The target is the damage-inducible protein DinB from Flavilitoribacter nigricans.

Target sequence: MGTIGYFKDLKVTSLQDPVNDIVKDWERAKAYTKEYLDAMPESSYGLKPTPEMRSFAEQMLHLTDANYGFASAATGVENPIGRGESENTADKSKENVTKLVMAGYDFVIDNIRKMTADQLNESVQLFGRFEMSKGTALAKCFEHQTHHRGQTTVYLRLAGVKPPQEKLF

Starting binder: SLEELLEEIMEFSNAEAQEFIDEIMEESGGSEDAENIAFLLDMAMDYPDDRDLKEIFVEAALEILEEQ

Here is the predicted structure of the unmutated complex.
Amino acid sequence: MGTIGYFKDLKVTSLQDPVNDIVKDWERAKAYTKEYLDAMPESSYGLKPTPEMRSFAEQMLHLTDANYGFASAATGVENPIGRGESENTADKSKENVTKLVMAGYDFVIDNIRKMTADQLNESVQLFGRFEMSKGTALAKCFEHQTHHRGQTTVYLRLAGVKPPQEKLF
Amino acid sequence: SLEELLEEIMEFSNAEAQEFIDEIMEESGGSEDAENIAFLLDMAMDYPDDRDLKEIFVEAALEILEEQ
Repeated sequence: MGTIGYFKDLKVTSLQDPVNDIVKDWERAKAYTKEYLDAMPESSYGLKPTPEMRSFAEQMLHLTDANYGFASAATGVENPIGRGESENTADKSKENVTKLVMAGYDFVIDNIRKMTADQLNESVQLFGRFEMSKGTALAKCFEHQTHHRGQTTVYLRLAGVKPPQEKLF
Repeated sequence: SLEELLEEIMEFSNAEAQEFIDEIMEESGGSEDAENIAFLLDMAMDYPDDRDLKEIFVEAALEILEEQ
């Protein structure tokens, strides 16, 4: 009796826990982005591939502002920072950029952990226009940070650094 | 016209986009609609070479602006 109940609970948890699966992806993304932040030399945090492009620091701070914006919109939790607050920081040192970027990942992760599987299927109107599920909105957020981190591989190579290996797993 | 404004915004530099956003934020006093417009335009600037996707973001922002 208890063994059957335990086995059913474990099976349901391990096979049908889409919230935990999303959390694991975001924890992997946080660690992956940390590797980029660590690998980039302090002296190169202001590097711009062309004058029109964001610097390395600005890329990382932009994805951070977007992480806050997407996650607050998707979860309904109030965004704790102002528009562009991360990217507009005066202190773009490696230490401060790393702190701000990691805090943004923690905001996303902590708020996804509070969700239920049913909440992932609830509708949200992203940015006043785009109807989708909360789960899809979080997937858009994940795609966005992936996009900007991927762009920074070029920055690392321009700085003479071999980019970290892709962290699929 | 909205068509002319859309075409103008599609060709914005990052500096021009930020200046436009700043004007909208100042005029609105930071309303929720202005915040949504600003975020959509920031997203549009992420896709300078994907004109179809960029246009989706710009059109969404202009739809909100028109409603004001």

All structures and binding outcomes here are computed predictions, untested by experiment.

## Mutant 1

Problem: How does Ala34Ser/Asn36Pro/Ile64Leu in the binder change binding?

Solution: It erodes predicted binding, and no reliable complex emerges. In the starting design, our incumbent, Asn36 rests against the target's Phe127 and Ile64 against its Arg129, while Ala34 makes no lasting contact. Proline lacks a backbone NH and may disturb helix 3, though any of the mutations could be responsible.

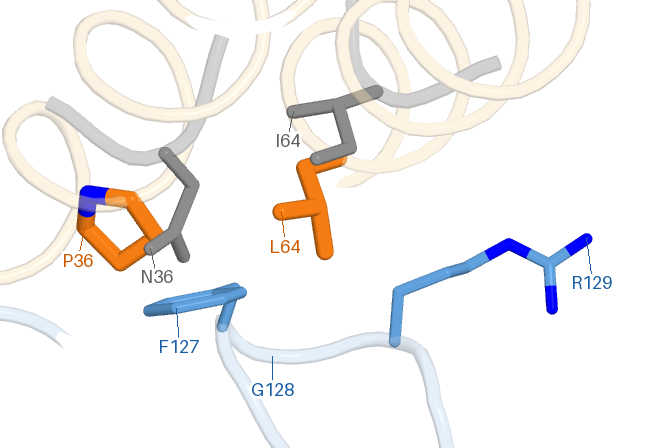
Ile64Leu and Asn36Pro near target Phe127, Gly128 and Arg129, with old side chains gray, new ones orange and target residues blue. These views use one predicted model apiece and draw its polar contacts as dashes; only those that persist from model to model count as bonds in the text.

## Mutant 2

Problem: Does Ile21Lys/Glu63Pro/Glu67Gln improve, impair or maintain binding?

Solution: It likely maintains it, so the incumbent stays. The mutated glutamates give up their salt bridges to the target's Arg129, and position 21 no longer grazes its Arg83. Binder Glu35 replaces Asp22 as that arginine's partner, and binder Asp46 and Tyr47 gain contacts with target histidines. These gains may offset the losses.

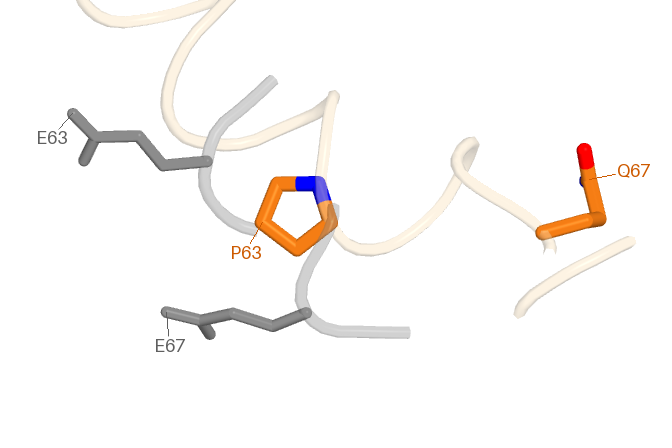
Glu63Pro and Glu67Gln, with the old binder overlaid on the new pose and no target residue near enough to draw.

## Mutant 3

Problem: What does Asn14Gln/Ile56Met do to recognition of the target?

Solution: Predicted recognition is essentially the same, and neither mutation is kept. Position 14 trades a hydrogen bond to the backbone of target Glu52 for a light touch on target Arg54. Methionine, hydrophobic like isoleucine, keeps position 56 against the target's Phe130.

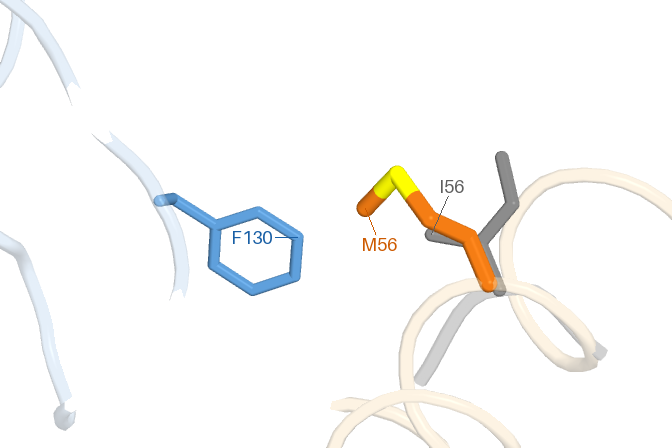
Ile56Met beside target Phe130.

## Mutant 4

Problem: How does Ile21Phe/Phe39Met/Asp42Leu change binding?

Solution: It leaves predicted binding about as is, and the incumbent stands. Phe21 leans on the target's Arg83, which isoleucine only brushed, and Leu42 reaches its His62. Met39 keeps target Ala66 and Phe127 but exchanges Phe70 for Gly69. An aromatic ring at binder position 39 looks dispensable.

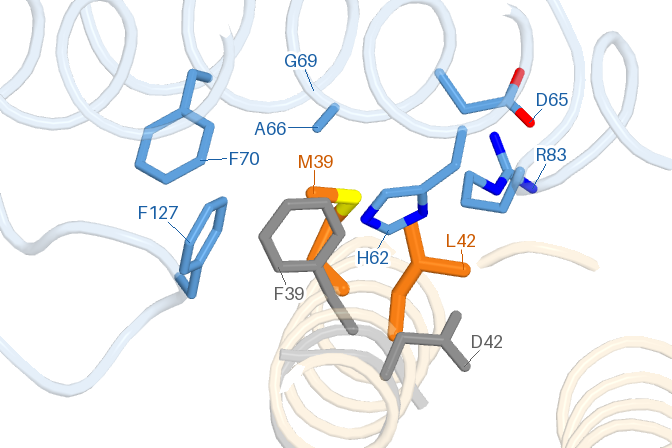
Phe39Met and Asp42Leu among target His62, Ala66, Gly69, Phe70, Arg83 and Phe127.

## Mutant 5

Problem: Is Met25Glu/Tyr47Asn/Phe57Asp likely to improve, impair or maintain binding?

Solution: It likely impairs it, leaving no dependable pose, and is dropped. In the incumbent, Met25 skims the target's Arg83, Tyr47 lies against its His147 and Phe57 against its Phe130. Small polar side chains are probably poor substitutes for those aromatic rings.

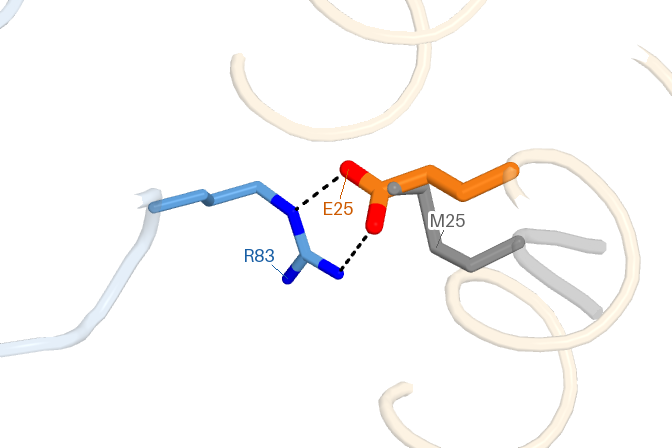
Met25Glu beside target Arg83.

## Mutant 6

Problem: How well does the binder recognise the target with Asp46Asn/Glu67Gln?

Solution: Predicted recognition suffers, with no convincing pose, so the incumbent remains. Binder Asp46 forms a salt bridge with the target's Arg54 and hydrogen bonds with its His62, His144 and His148. Asparagine has a similar shape but no charge. Since mutant 2 tolerates Glu67Gln, suspicion falls on Asp46Asn.

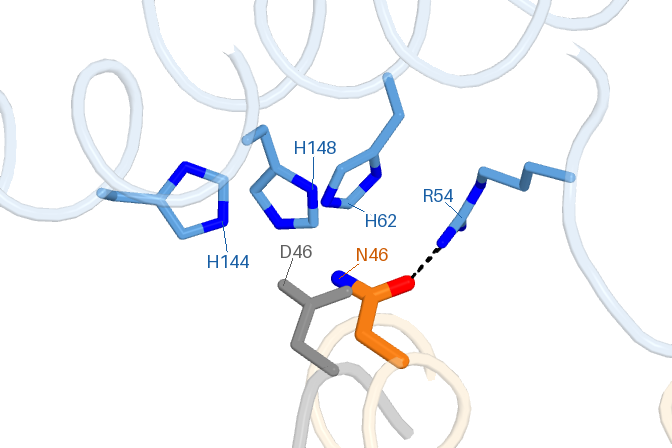
Asp46Asn among target Arg54, His62, His144 and His148.

## Mutant 7

Problem: What does Glu35Gln/Asp46Asn/Ile64Lys do to binding?

Solution: It erodes predicted binding and is set aside, again without a trustworthy pose. Glu35 only grazes the target's Arg83 in the incumbent, whereas Ile64Lys puts a positive charge where isoleucine meets its Arg129. The repeat of Asp46Asn adds to the case that the target's histidine cluster prefers a carboxylate, without isolating the effect.

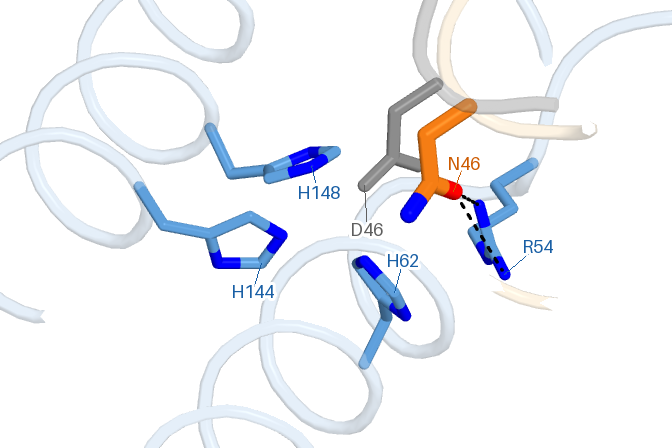
Asp46Asn with target Arg54, His62, His144 and His148 around it.

## Mutant 8

Problem: Would Phe39Asp/Asp42Gln/Ile56Met improve, impair or maintain binding?

Solution: It likely improves it, and this mutant becomes the incumbent. Asp39 gives up target Ala66 and Phe70, stays against Phe127 and forms a salt bridge with Arg83. Binder Glu35 also engages that arginine, as binder Asp22 lets go. Gln42 settles against target His62, and Met56 keeps target Phe130. Better charge pairing around the arginine is a plausible explanation, but the credit is shared.

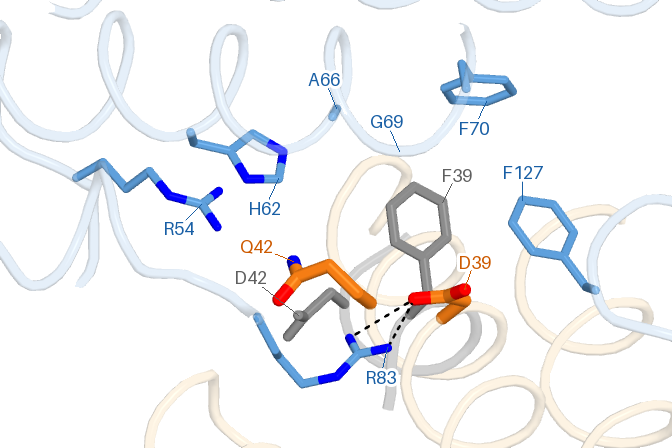
Phe39Asp and Asp42Gln near target His62, Ala66, Phe70, Arg83 and Phe127.

## Mutant 9

Problem: How does Tyr47His/Ala60Tyr/Ile64Tyr affect recognition?

Solution: Predicted recognition suffers badly, no pose is credible, and the mutant is discarded. The incumbent's Ala60 and Ile64 sit against the target's Phe130 and Arg129, respectively, where tyrosines may be too bulky. Tyr47His also shrinks the ring that meets target His147.

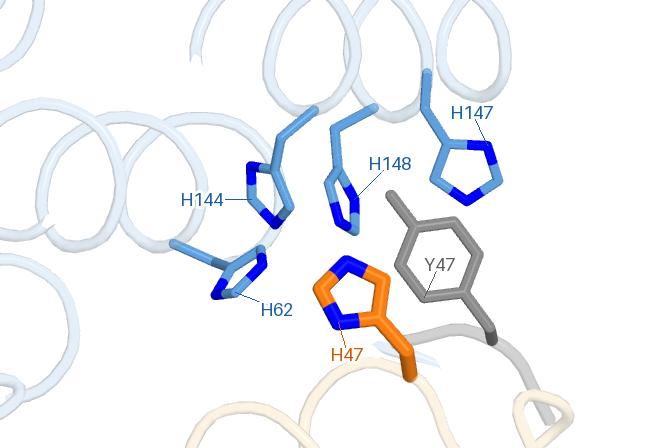
Tyr47His near target His62, His144, His147 and His148.

## Mutant 10

Problem: How does Asp39Glu/Tyr47Phe/Glu67Lys change binding?

Solution: It sharply erodes predicted binding, with no reliable pose, so the incumbent holds. Glu67Lys turns a salt bridge partner of the target's Arg129 into a like charge, potentially harsher than the neutral glutamine of mutant 2. The other mutations lengthen the acid facing target Arg83 and remove the hydroxyl from the ring on target His147. They look conservative but cannot be cleared.

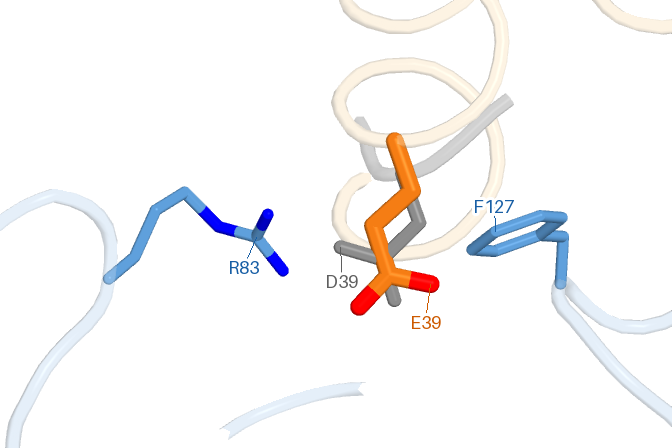
Asp39Glu beside target Arg83 and Phe127.

## Mutant 11

Problem: Does Leu40Phe/Gln42His/Ile64Trp improve, impair or maintain binding?

Solution: It likely impairs it severely, gives no dependable complex, and is dropped. In the incumbent, Leu40 nestles against the target's Phe127 and Phe130, Gln42 meets its His62 and Ile64 its Arg129. Each becomes a rigid ring, which may not fit the space available.

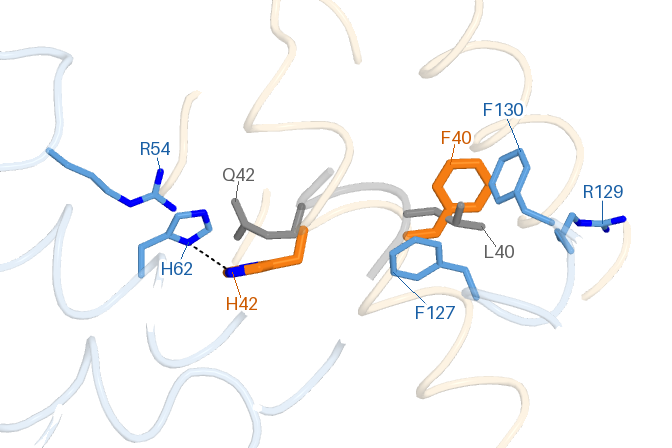
Leu40Phe and Gln42His near target Arg54, His62, Phe127, Arg129 and Phe130.

## Mutant 12

Problem: What happens to recognition with Glu35Gln/Ala38Glu/Leu40Val?

Solution: Predicted recognition falls steeply, without a convincing pose, and the incumbent stays. Glu35Gln removes a charge that now pairs with the target's Arg83, and a new acid at position 38, where alanine touches that arginine, does not rescue the mutant. Valine is also shorter than leucine and less suited to helices, so it may fit poorly against target Phe127 and Phe130.

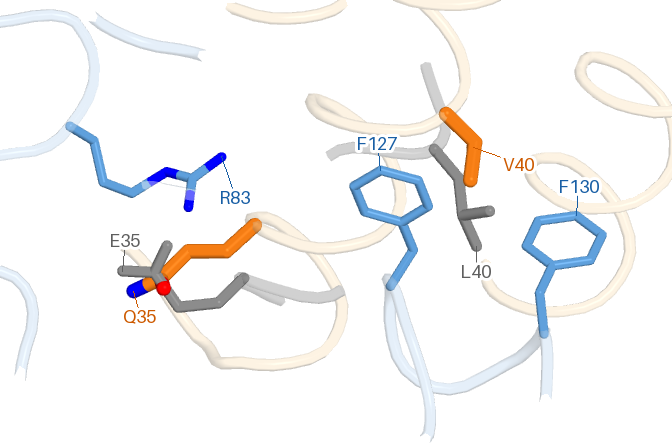
Glu35Gln and Leu40Val near target Arg83, Phe127 and Phe130.

## Mutant 13

Problem: What effect does Phe12Trp/Asn14Gln/Glu55Arg have on binding?

Solution: It boosts predicted binding, making this the new incumbent. Positions 12 and 55 have no lasting target contact before or after, and position 14 merely shifts its light touch from the target's Glu52 to its Arg54. Asn14Gln also appears in the neutral mutant 3. The contacts do not explain this gain.

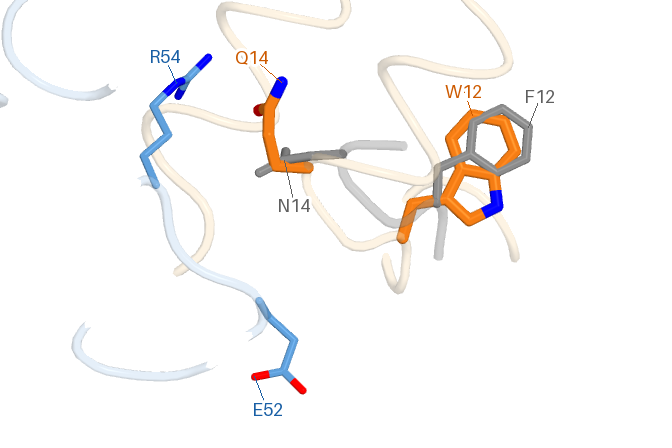
Asn14Gln and Phe12Trp, with target Glu52 and Arg54.

## Mutant 14

Problem: Should we expect Ala38Tyr/Lys54Ala to improve, impair or maintain binding?

Solution: It likely impairs it and is not kept. Tyr38 stays against the target's Arg83 and adds a hydrogen bond to the backbone of its Gly84. However, binder Glu35 loses its backbone hydrogen bond to that arginine, and binder Gln42 and Tyr47 slip off target His62 and His144, respectively. Binder position 54 makes no steady target contact, so any effect there is probably indirect.

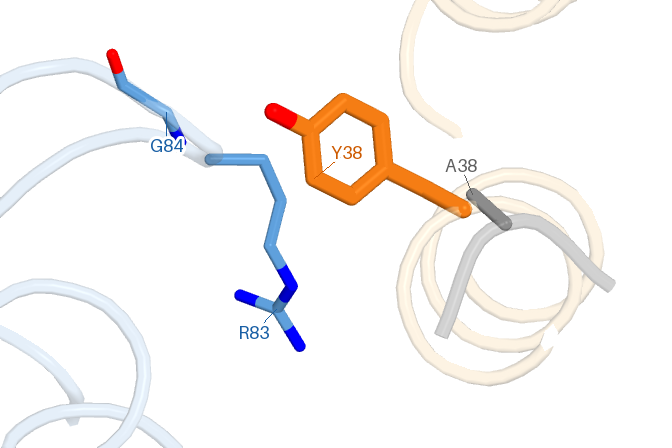
Ala38Tyr beside target Arg83 and Gly84.

## Mutant 15

Problem: How does Gln14Asp/Asp39Phe affect recognition?

Solution: Predicted recognition suffers greatly, no trustworthy pose is found, and the incumbent remains. Restoring Phe39 forfeits the salt bridge with the target's Arg83, while Asp14 brings a negative charge near its Glu52 as well as its Arg54. The starting design docks with Phe39, so either Asp14 contributes or the intervening mutations make phenylalanine less welcome.

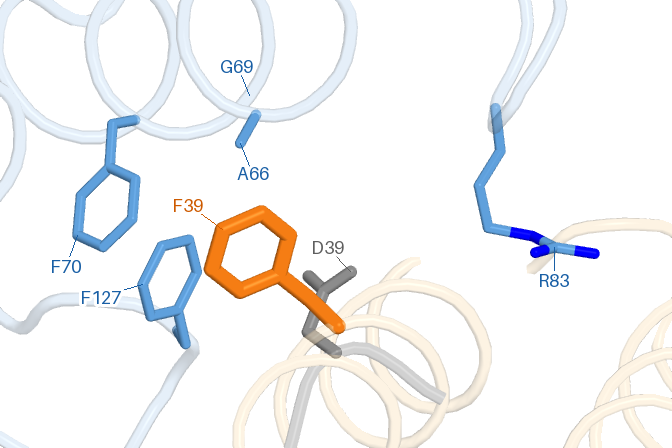
Asp39Phe among target Ala66, Gly69, Phe70, Arg83 and Phe127.

## Mutant 16

Problem: How does Leu2Glu/Ala34Gly/Ala38Tyr change binding?

Solution: It leaves predicted binding roughly as is, so the incumbent stands. Positions 2 and 34 make no steady target contact in either form. Tyr38 again bonds to the backbone of target Gly84 while binder Glu35 loses its backbone bond to target Arg83, apparently an even trade. Mutant 14's decline may therefore owe something to Lys54Ala, unless the other mutations here compensate.

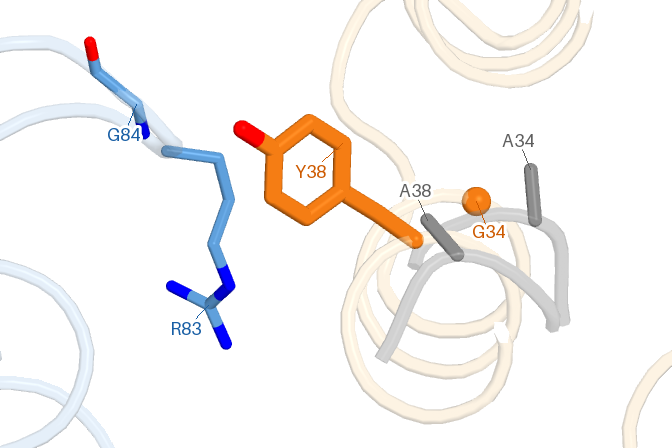
Ala38Tyr and Ala34Gly near target Arg83 and Gly84.

## Mutant 17

Problem: Does Gln14Leu/Gln42Thr improve, impair or maintain binding?

Solution: It likely improves it, and both mutations are kept. Leu14 lies against the target's Arg54, which glutamine only brushed; arginine's hydrocarbon stem can accommodate a nonpolar neighbour. The shorter Thr42 eases away from target His62 to a light touch. The leucine offers the more obvious explanation, although neither mutation is tested alone.

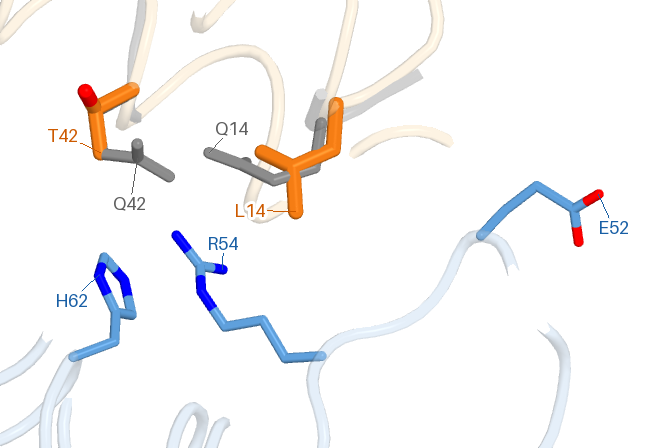
Gln14Leu and Gln42Thr near target Glu52, Arg54 and His62.

## What the target wants

Mutant 17 is the best design overall, with a confidently modelled interface and far better predicted binding than the start. It carries Phe12Trp/Asn14Leu/Phe39Asp/Asp42Thr/Glu55Arg/Ile56Met.

Final binder: SLEELLEEIMEWSLAEAQEFIDEIMEESGGSEDAENIADLLTMAMDYPDDRDLKRMFVEAALEILEEQ

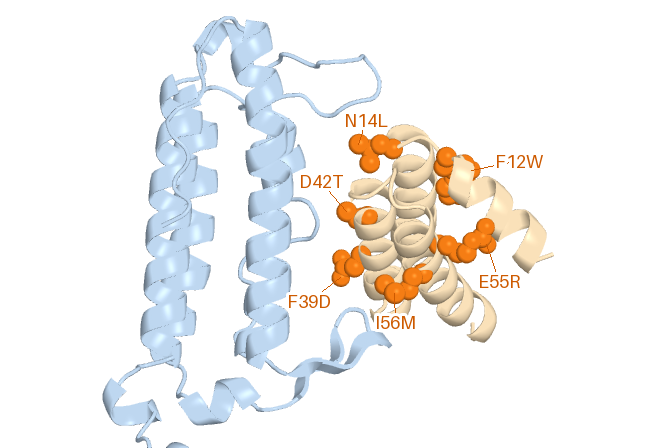
The whole final complex, with the target pale blue, the binder pale orange and the side chains that differ from the start as orange spheres.

The predictions favor acidic side chains at the binder's polar anchors. Asp46 pairs with the target's Arg54 and hydrogen bonds to its His62, His144 and His148, while Glu35 and Asp39 engage its Arg83. Binder Glu63 and Glu67 pair with target Arg129 but appear more negotiable.

Around these, the models favor closely fitting, largely nonpolar side chains. Binder Leu40, Met43, Met56, Phe57 and Ala60 cover the aromatic surface formed by target Phe70, Phe127 and Phe130. Binder Tyr47 rests on target His144 and His147, and Leu14 and Ile64 lie against target Arg54 and Arg129, respectively. Binder position 42 accepts several side chains, and a tyrosine at 38 brings no predicted gain.

The predictions argue against neutralising binder Asp46 or Glu35, placing lysine opposite target Arg129, putting proline at binder position 36 or a large ring at 60, and replacing Leu40, Tyr47 or Ile64. Each of these comes with other mutations in the mutants that decline, so they are cautions rather than isolated causes.